Substitutions in a minibinder against NAD(P)H-dependent oxidoreductase subunit E

The target was NAD(P)H-dependent oxidoreductase subunit E from Eubacteriales, or possibly one domain of it. Its sequence was: MKRLQVQVCACNKCIMMGAMEIMENIESLKKLKVQLRLQTQIDLIMDKKICGDLSDDAAPVVIINDEVIEQATPEIVMEKIVKLTQRK

The site was a mostly helical surface, with nonpolar side chains flanked by charged and polar ones. The 64-residue minibinder started as: PSPAMRARLERRKKVMTTTVLLIASDRIADILKDNPDGSDGAIRAVIEDVEIAPRAIEEILAEQ

Backbone model:
Amino acid sequence: MKRLQVQVCACNKCIMMGAMEIMENIESLKKLKVQLRLQTQIDLIMDKKICGDLSDDAAPVVIINDEVIEQATPEIVMEKIVKLTQRK
Amino acid sequence: PSPAMRARLERRKKVMTTTVLLIASDRIADILKDNPDGSDGAIRAVIEDVEIAPRAIEEILAEQ
């Protein structure tokens, strides 16, 4: 079974810049997994240190497996998740 | 619900709808690539999943 790790930064700056909206969209997608018969397990991690030493201008930061996404939006993140789940 | 909450829910609904369409598009492309002559049933199944997705999305958002 494929696994996809999605890390969303929960520091104050990233939250102010929309990280919770990104998290909520991912949780909604996980609820649709059953309806859409998605085979990929999505492991969502929220942590205040995900952005590390990146500048405030990088917020919000999302890491999908090893790819760092700066200034992430729900639209960008969801598109990348779909591409990684549909690679078969 | 407040106007701000309604706007947030509408954006999430839009993002989720776009996500479902991306999934369906990729599946249909794979079906056509693998089964150029005999794919009607498989494509119909994908379309059926897309047709019921708006209801499922609204149910998920209503749980908020």

Every structure and outcome here was computed, and nothing was measured. In the starting model, the binder's first helix laid V15, M16, T19, V20 and I23 across target L29, L32, L36, L38, M78 and V82, while its R8, R11 and R12 paired with target glutamates. The second helix reached target S28, K31, L32 and R37. Each mutant was made from the template, meaning the best design so far, and compared with it.

Binding-wise, the D26→N mutant was predicted to be improved. On the first helix, aspartate and asparagine both rested against target Q86. Nearby, binder D30 gained contact with target R87 and binder D34 formed a salt bridge to it, although binder R27 moved near the like-charged target R37. Removing a charge may have helped the neighboring acids engage R87. This became the template.

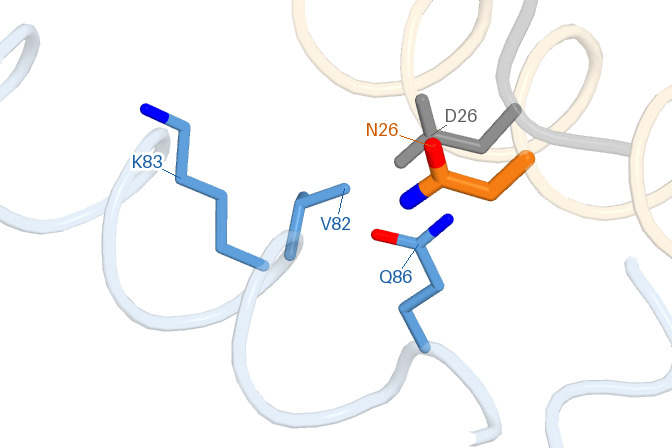
D26→N beside target V82, K83 and Q86, with the old side chain in gray, the new one in orange and target residues in blue. Dashes in these pictures mark polar contacts in a single prediction; only those that persist from model to model count as bonds in the text.

Modeling suggested that, upon D30→I, the binder lost affinity. This first-helix aspartate had lain against target R87 in a salt bridge, whereas isoleucine only grazed target Q86. Binder D34 lost its bridge to R87 too, so weaker charge pairing was the likely cost.

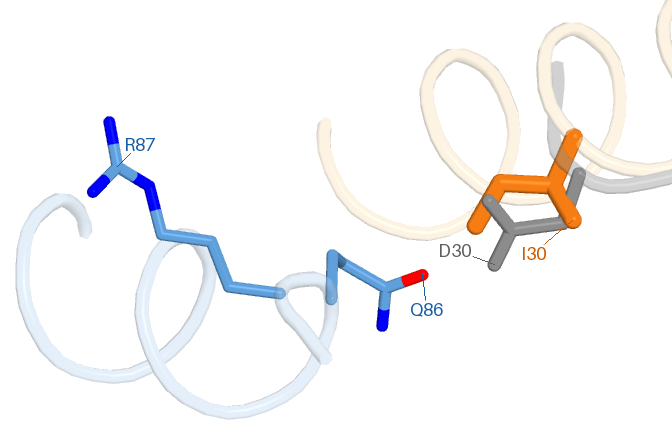
D30→I with target Q86 and R87.

L22→I gave a worse predicted binder. Both side chains touched target V82 from the first helix, while binder I52 left target Q35 and binder I57 met target L32. Isoleucine branches close to the backbone and may have fit the helix less comfortably, but the contacts offered no clear cause.

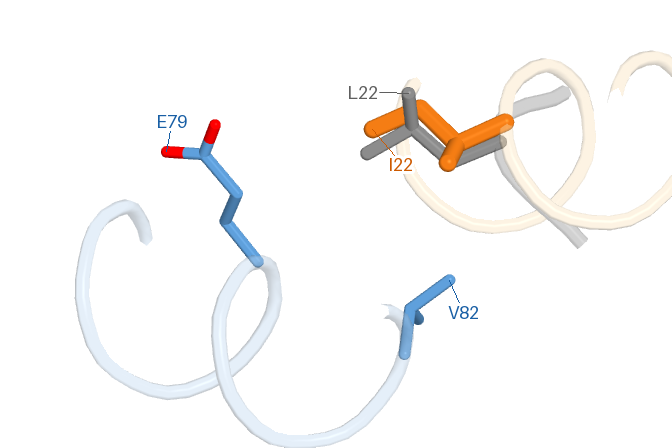
L22→I near target E79 and V82.

With I60→V introduced, computed affinity held about steady. The smaller valine still reached target S28, K31 and L32 from the second helix, suggesting that isoleucine's extra carbon added little. The template kept I60.

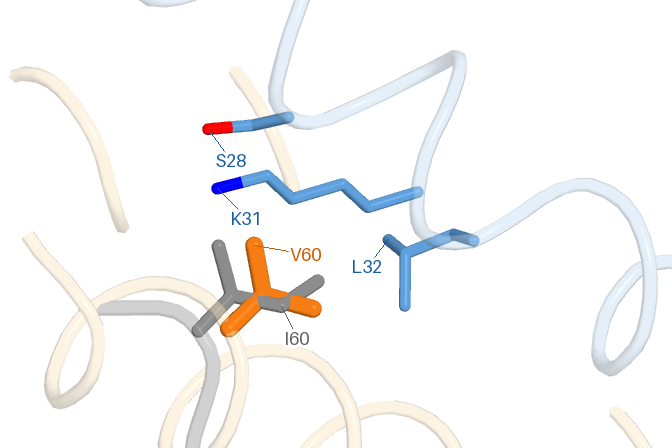
I60→V with target S28, K31 and L32.

Predicted binding under L22→R was severely impaired. Leucine had sat against target V82, but the mutant could not be placed reliably, leaving no new contacts to interpret. A long, charged side chain was plausibly hard to accommodate beside that nonpolar residue.

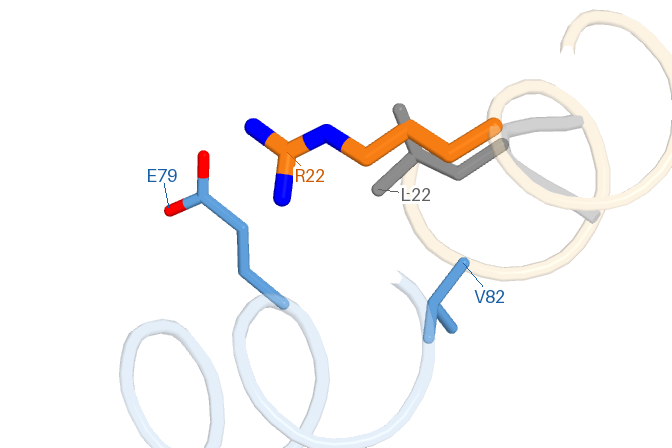
L22→R laid onto the template's pose, near target E79 and V82.

The modeled binding outcome for E63→D, relative to the template, was a wash. The second-helix glutamate had formed a salt bridge with target K31, and the shorter aspartate made no lasting contact. Either that bridge mattered little or a new one, from binder R12 to target E21, compensated. E63 stayed.

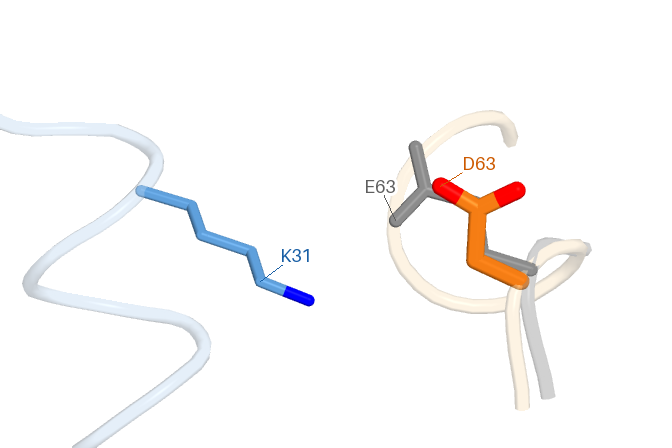
E63→D beside target K31.

For binding, the R11→F mutant was predicted to be impaired. Arginine on the first helix had touched target P74 and paired with target E75. Phenylalanine touched both but could not form the salt bridge. Binder V15 also lost target N25, though binder I57 gained target L32. The bulky ring may have sat poorly beside the glutamate or disturbed neighboring packing.

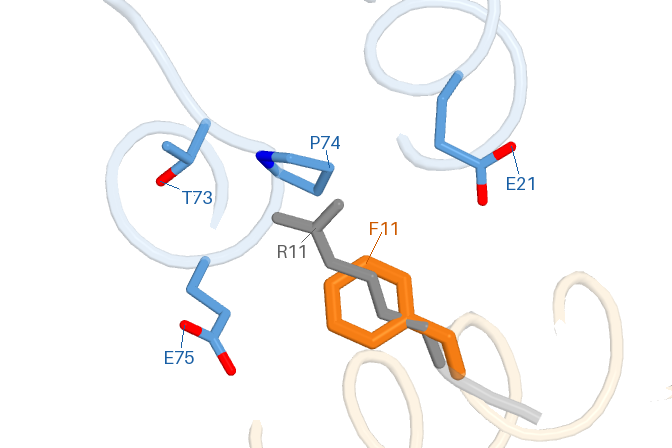
R11→F with target E21, T73, P74 and E75.

Modeling indicated that D30→S cost the binder affinity. Serine gave up the salt bridge to target R87 and found no stable partner. Binder L22 also left target V82, while binder R27 gained a hydrogen bond to the backbone of target R37. Polarity alone apparently could not replace the charge.

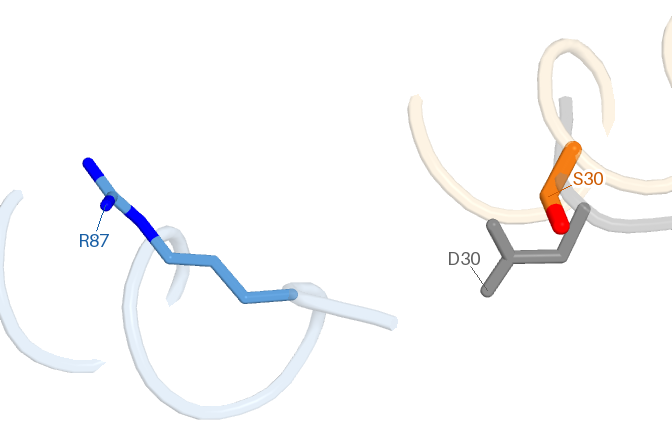
D30→S beside target R87.

V15→Y produced a far worse binder in the prediction. Valine had nestled among target N25, P74, E75 and M78, and with tyrosine no dependable binding arrangement emerged. The space at this first-helix position was probably too tight for a large ring.

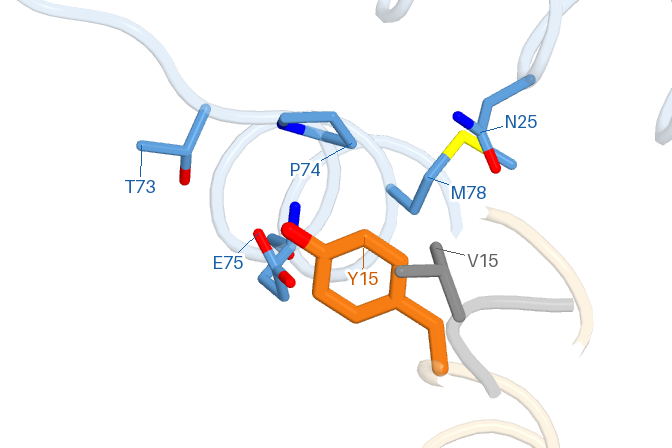
V15→Y laid onto the template's pose, among target N25, T73, P74, E75 and M78.

With D30→Y introduced, predicted affinity fell. Tyrosine only brushed target Q86 and R87, and added contact between binder R27 and target R37 did not rescue it. Aliphatic, small polar and aromatic replacements had all lost ground, which pointed to the negative charge as the useful feature.

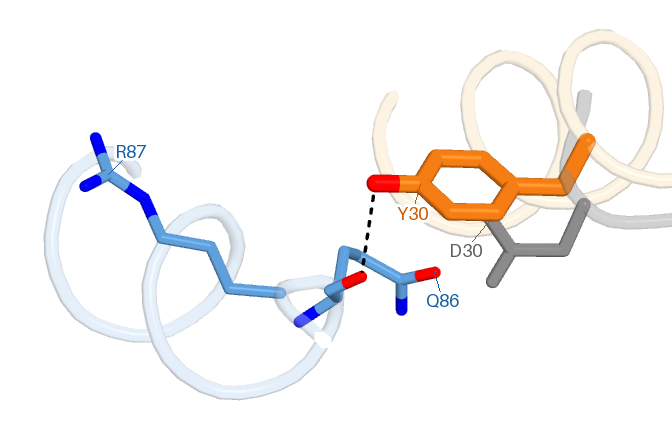
D30→Y with target Q86 and R87.

Binding under I52→V was expected to be preserved. Both residues leaned on target Q35 from the second helix, so trimming the side chain seemed to change little. The substitution was not carried forward.

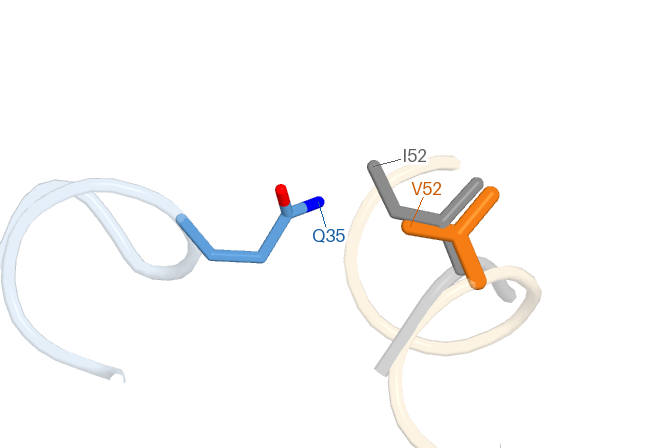
I52→V beside target Q35.

Against the template, the computed binding outcome for R11→A was roughly even. Alanine lost the contacts with target P74 and E75. Elsewhere, binder R12 paired with target E21, binder N26 hydrogen-bonded to the backbone of target V82, and binder I52 left target Q35. The arginine thus looked dispensable, and the phenylalanine penalty more likely came from the ring itself. The template kept R11.

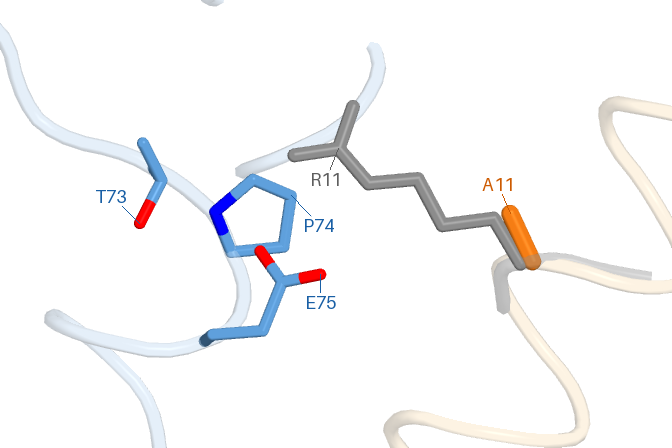
R11→A with target T73, P74 and E75.

Binding-wise, the I52→D mutant was modeled as improved. Where isoleucine had simply rested on target Q35, aspartate formed a hydrogen bond, and a carboxylate probably suited the glutamine amide better than either isoleucine or valine did. Binder A56 also met Q35, binder I23 reached target L36, and binder N26 bonded to the backbone of target V82. The new template carried D26→N + I52→D.

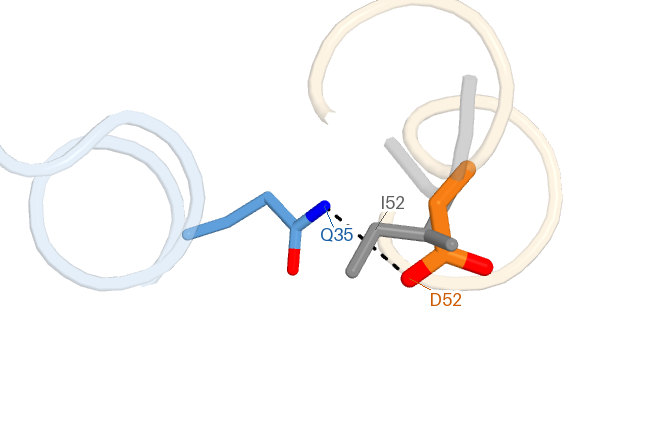
I52→D beside target Q35.

Modeling suggested that the binder lost affinity upon I60→Y. Tyrosine kept target S28 and K31 but lost the nonpolar L32. Binder A56 left target Q35, and binder E63 lost its bridge to K31. The ring may have been too large to settle where isoleucine had.

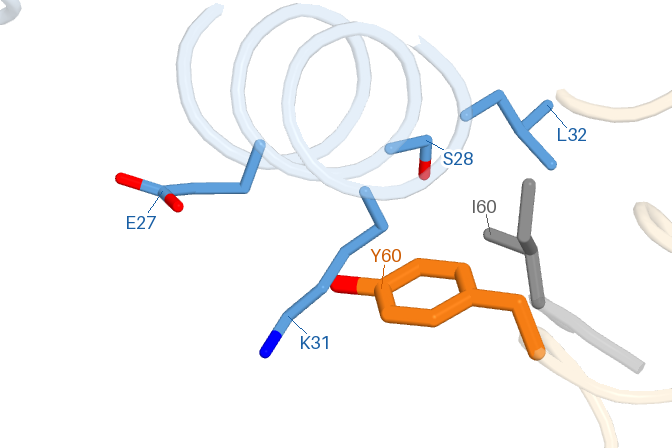
I60→Y with target E27, S28, K31 and L32.

I60→L brought no real change in predicted binding. Leucine retained target S28, K31 and L32 while shedding the same A56 and E63 contacts as tyrosine. That made bulk or the missing L32 contact the likelier explanation for tyrosine's result. I60 stayed.

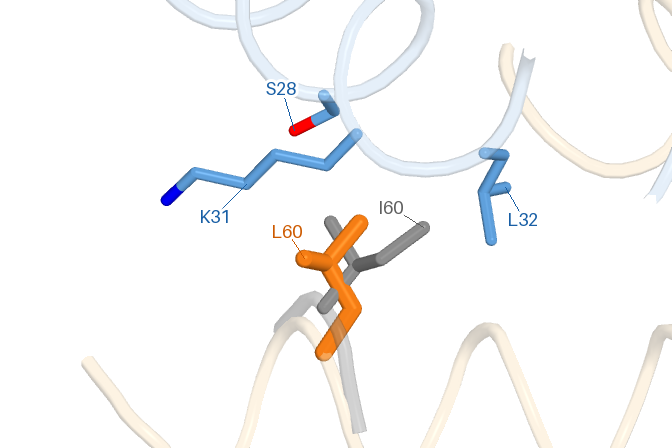
I60→L with target S28, K31 and L32.

With P54→I introduced, predicted affinity rose sharply. Neither residue made sustained contact with the target, so the effect appeared indirect. Proline lacks the backbone hydrogen-bond donor that a helix uses, and replacing it may have steadied the second helix and reseated the binder. Binder T19 shifted from target M78 to L29, binder M16 gained target N25, and binder A53 reached target L36. Binder N26 lost its bond to the target backbone, and binder I60 left target S28. This became the template.

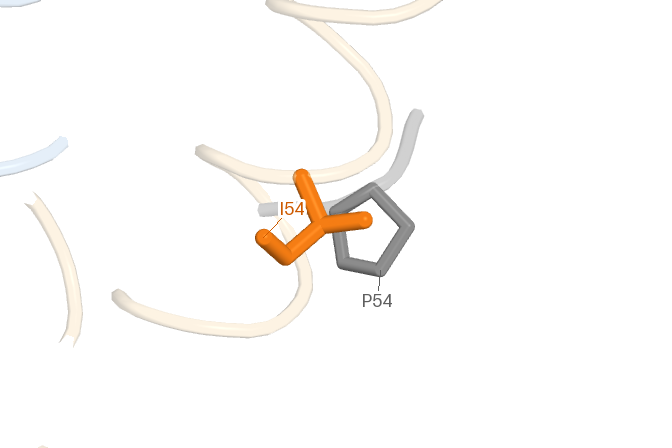
P54→I, with no target residue close enough to be drawn.

Modeled binding under K33→E was preserved. Neither side chain engaged the target consistently from the first helix, which probably explained why reversing the charge mattered little. Binder R27 stopped resting on target R37, and the substitution was not kept.

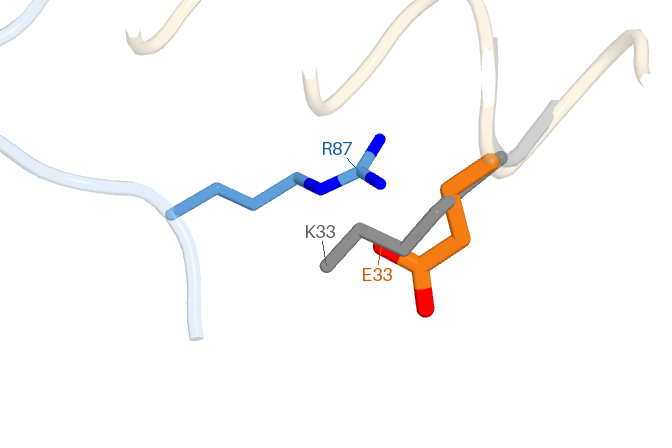
K33→E with target R87.

The best design overall was D26→N + I52→D + P54→I, predicted to bind far better than the starting design and with a confidently modeled interface. Its sequence was: PSPAMRARLERRKKVMTTTVLLIASNRIADILKDNPDGSDGAIRAVIEDVEDAIRAIEEILAEQ

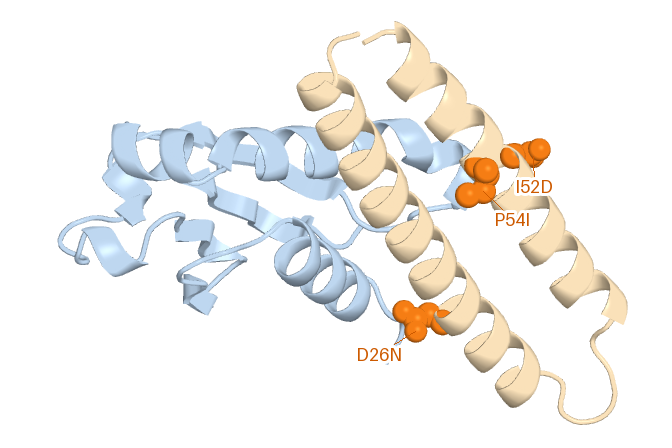
The whole final complex, with the target in pale blue, the binder in pale orange and the substituted side chains as orange spheres.

Taken together, the predictions favored a largely nonpolar center on the binder's first helix. V15 sat among target N25, P74, E75 and M78, while M16, T19, V20 and I23 covered target L29, L36, L38 and V82. From the second helix, A53 and I57 met target L36 and L32, respectively. Of these binder positions only 15 was varied, and compact valine was strongly preferred to tyrosine. Leucine was favored at binder position 22, although it had no persistent contact in the final model, and position 60 accepted isoleucine, valine or leucine.

Around that center, the predictions favored polar partners on the binder: neutral asparagine at 26 by target Q86, aspartate at 30 for target R87, and aspartate at 52, though its hydrogen bond to target Q35 did not persist in the final model. Binder R8 and R12 paired with the target's E21 and E24 patch, binder D34 with target R87 and binder D49 with target R37, all untested by substitution. The salt bridges from binder R11 and E63 each looked optional. The predictions disfavored aromatic rings at binder positions 11, 15 and 60, arginine or isoleucine at 22, an uncharged residue at 30, and proline at 54 within the second helix, even though it made no steady contact with the target.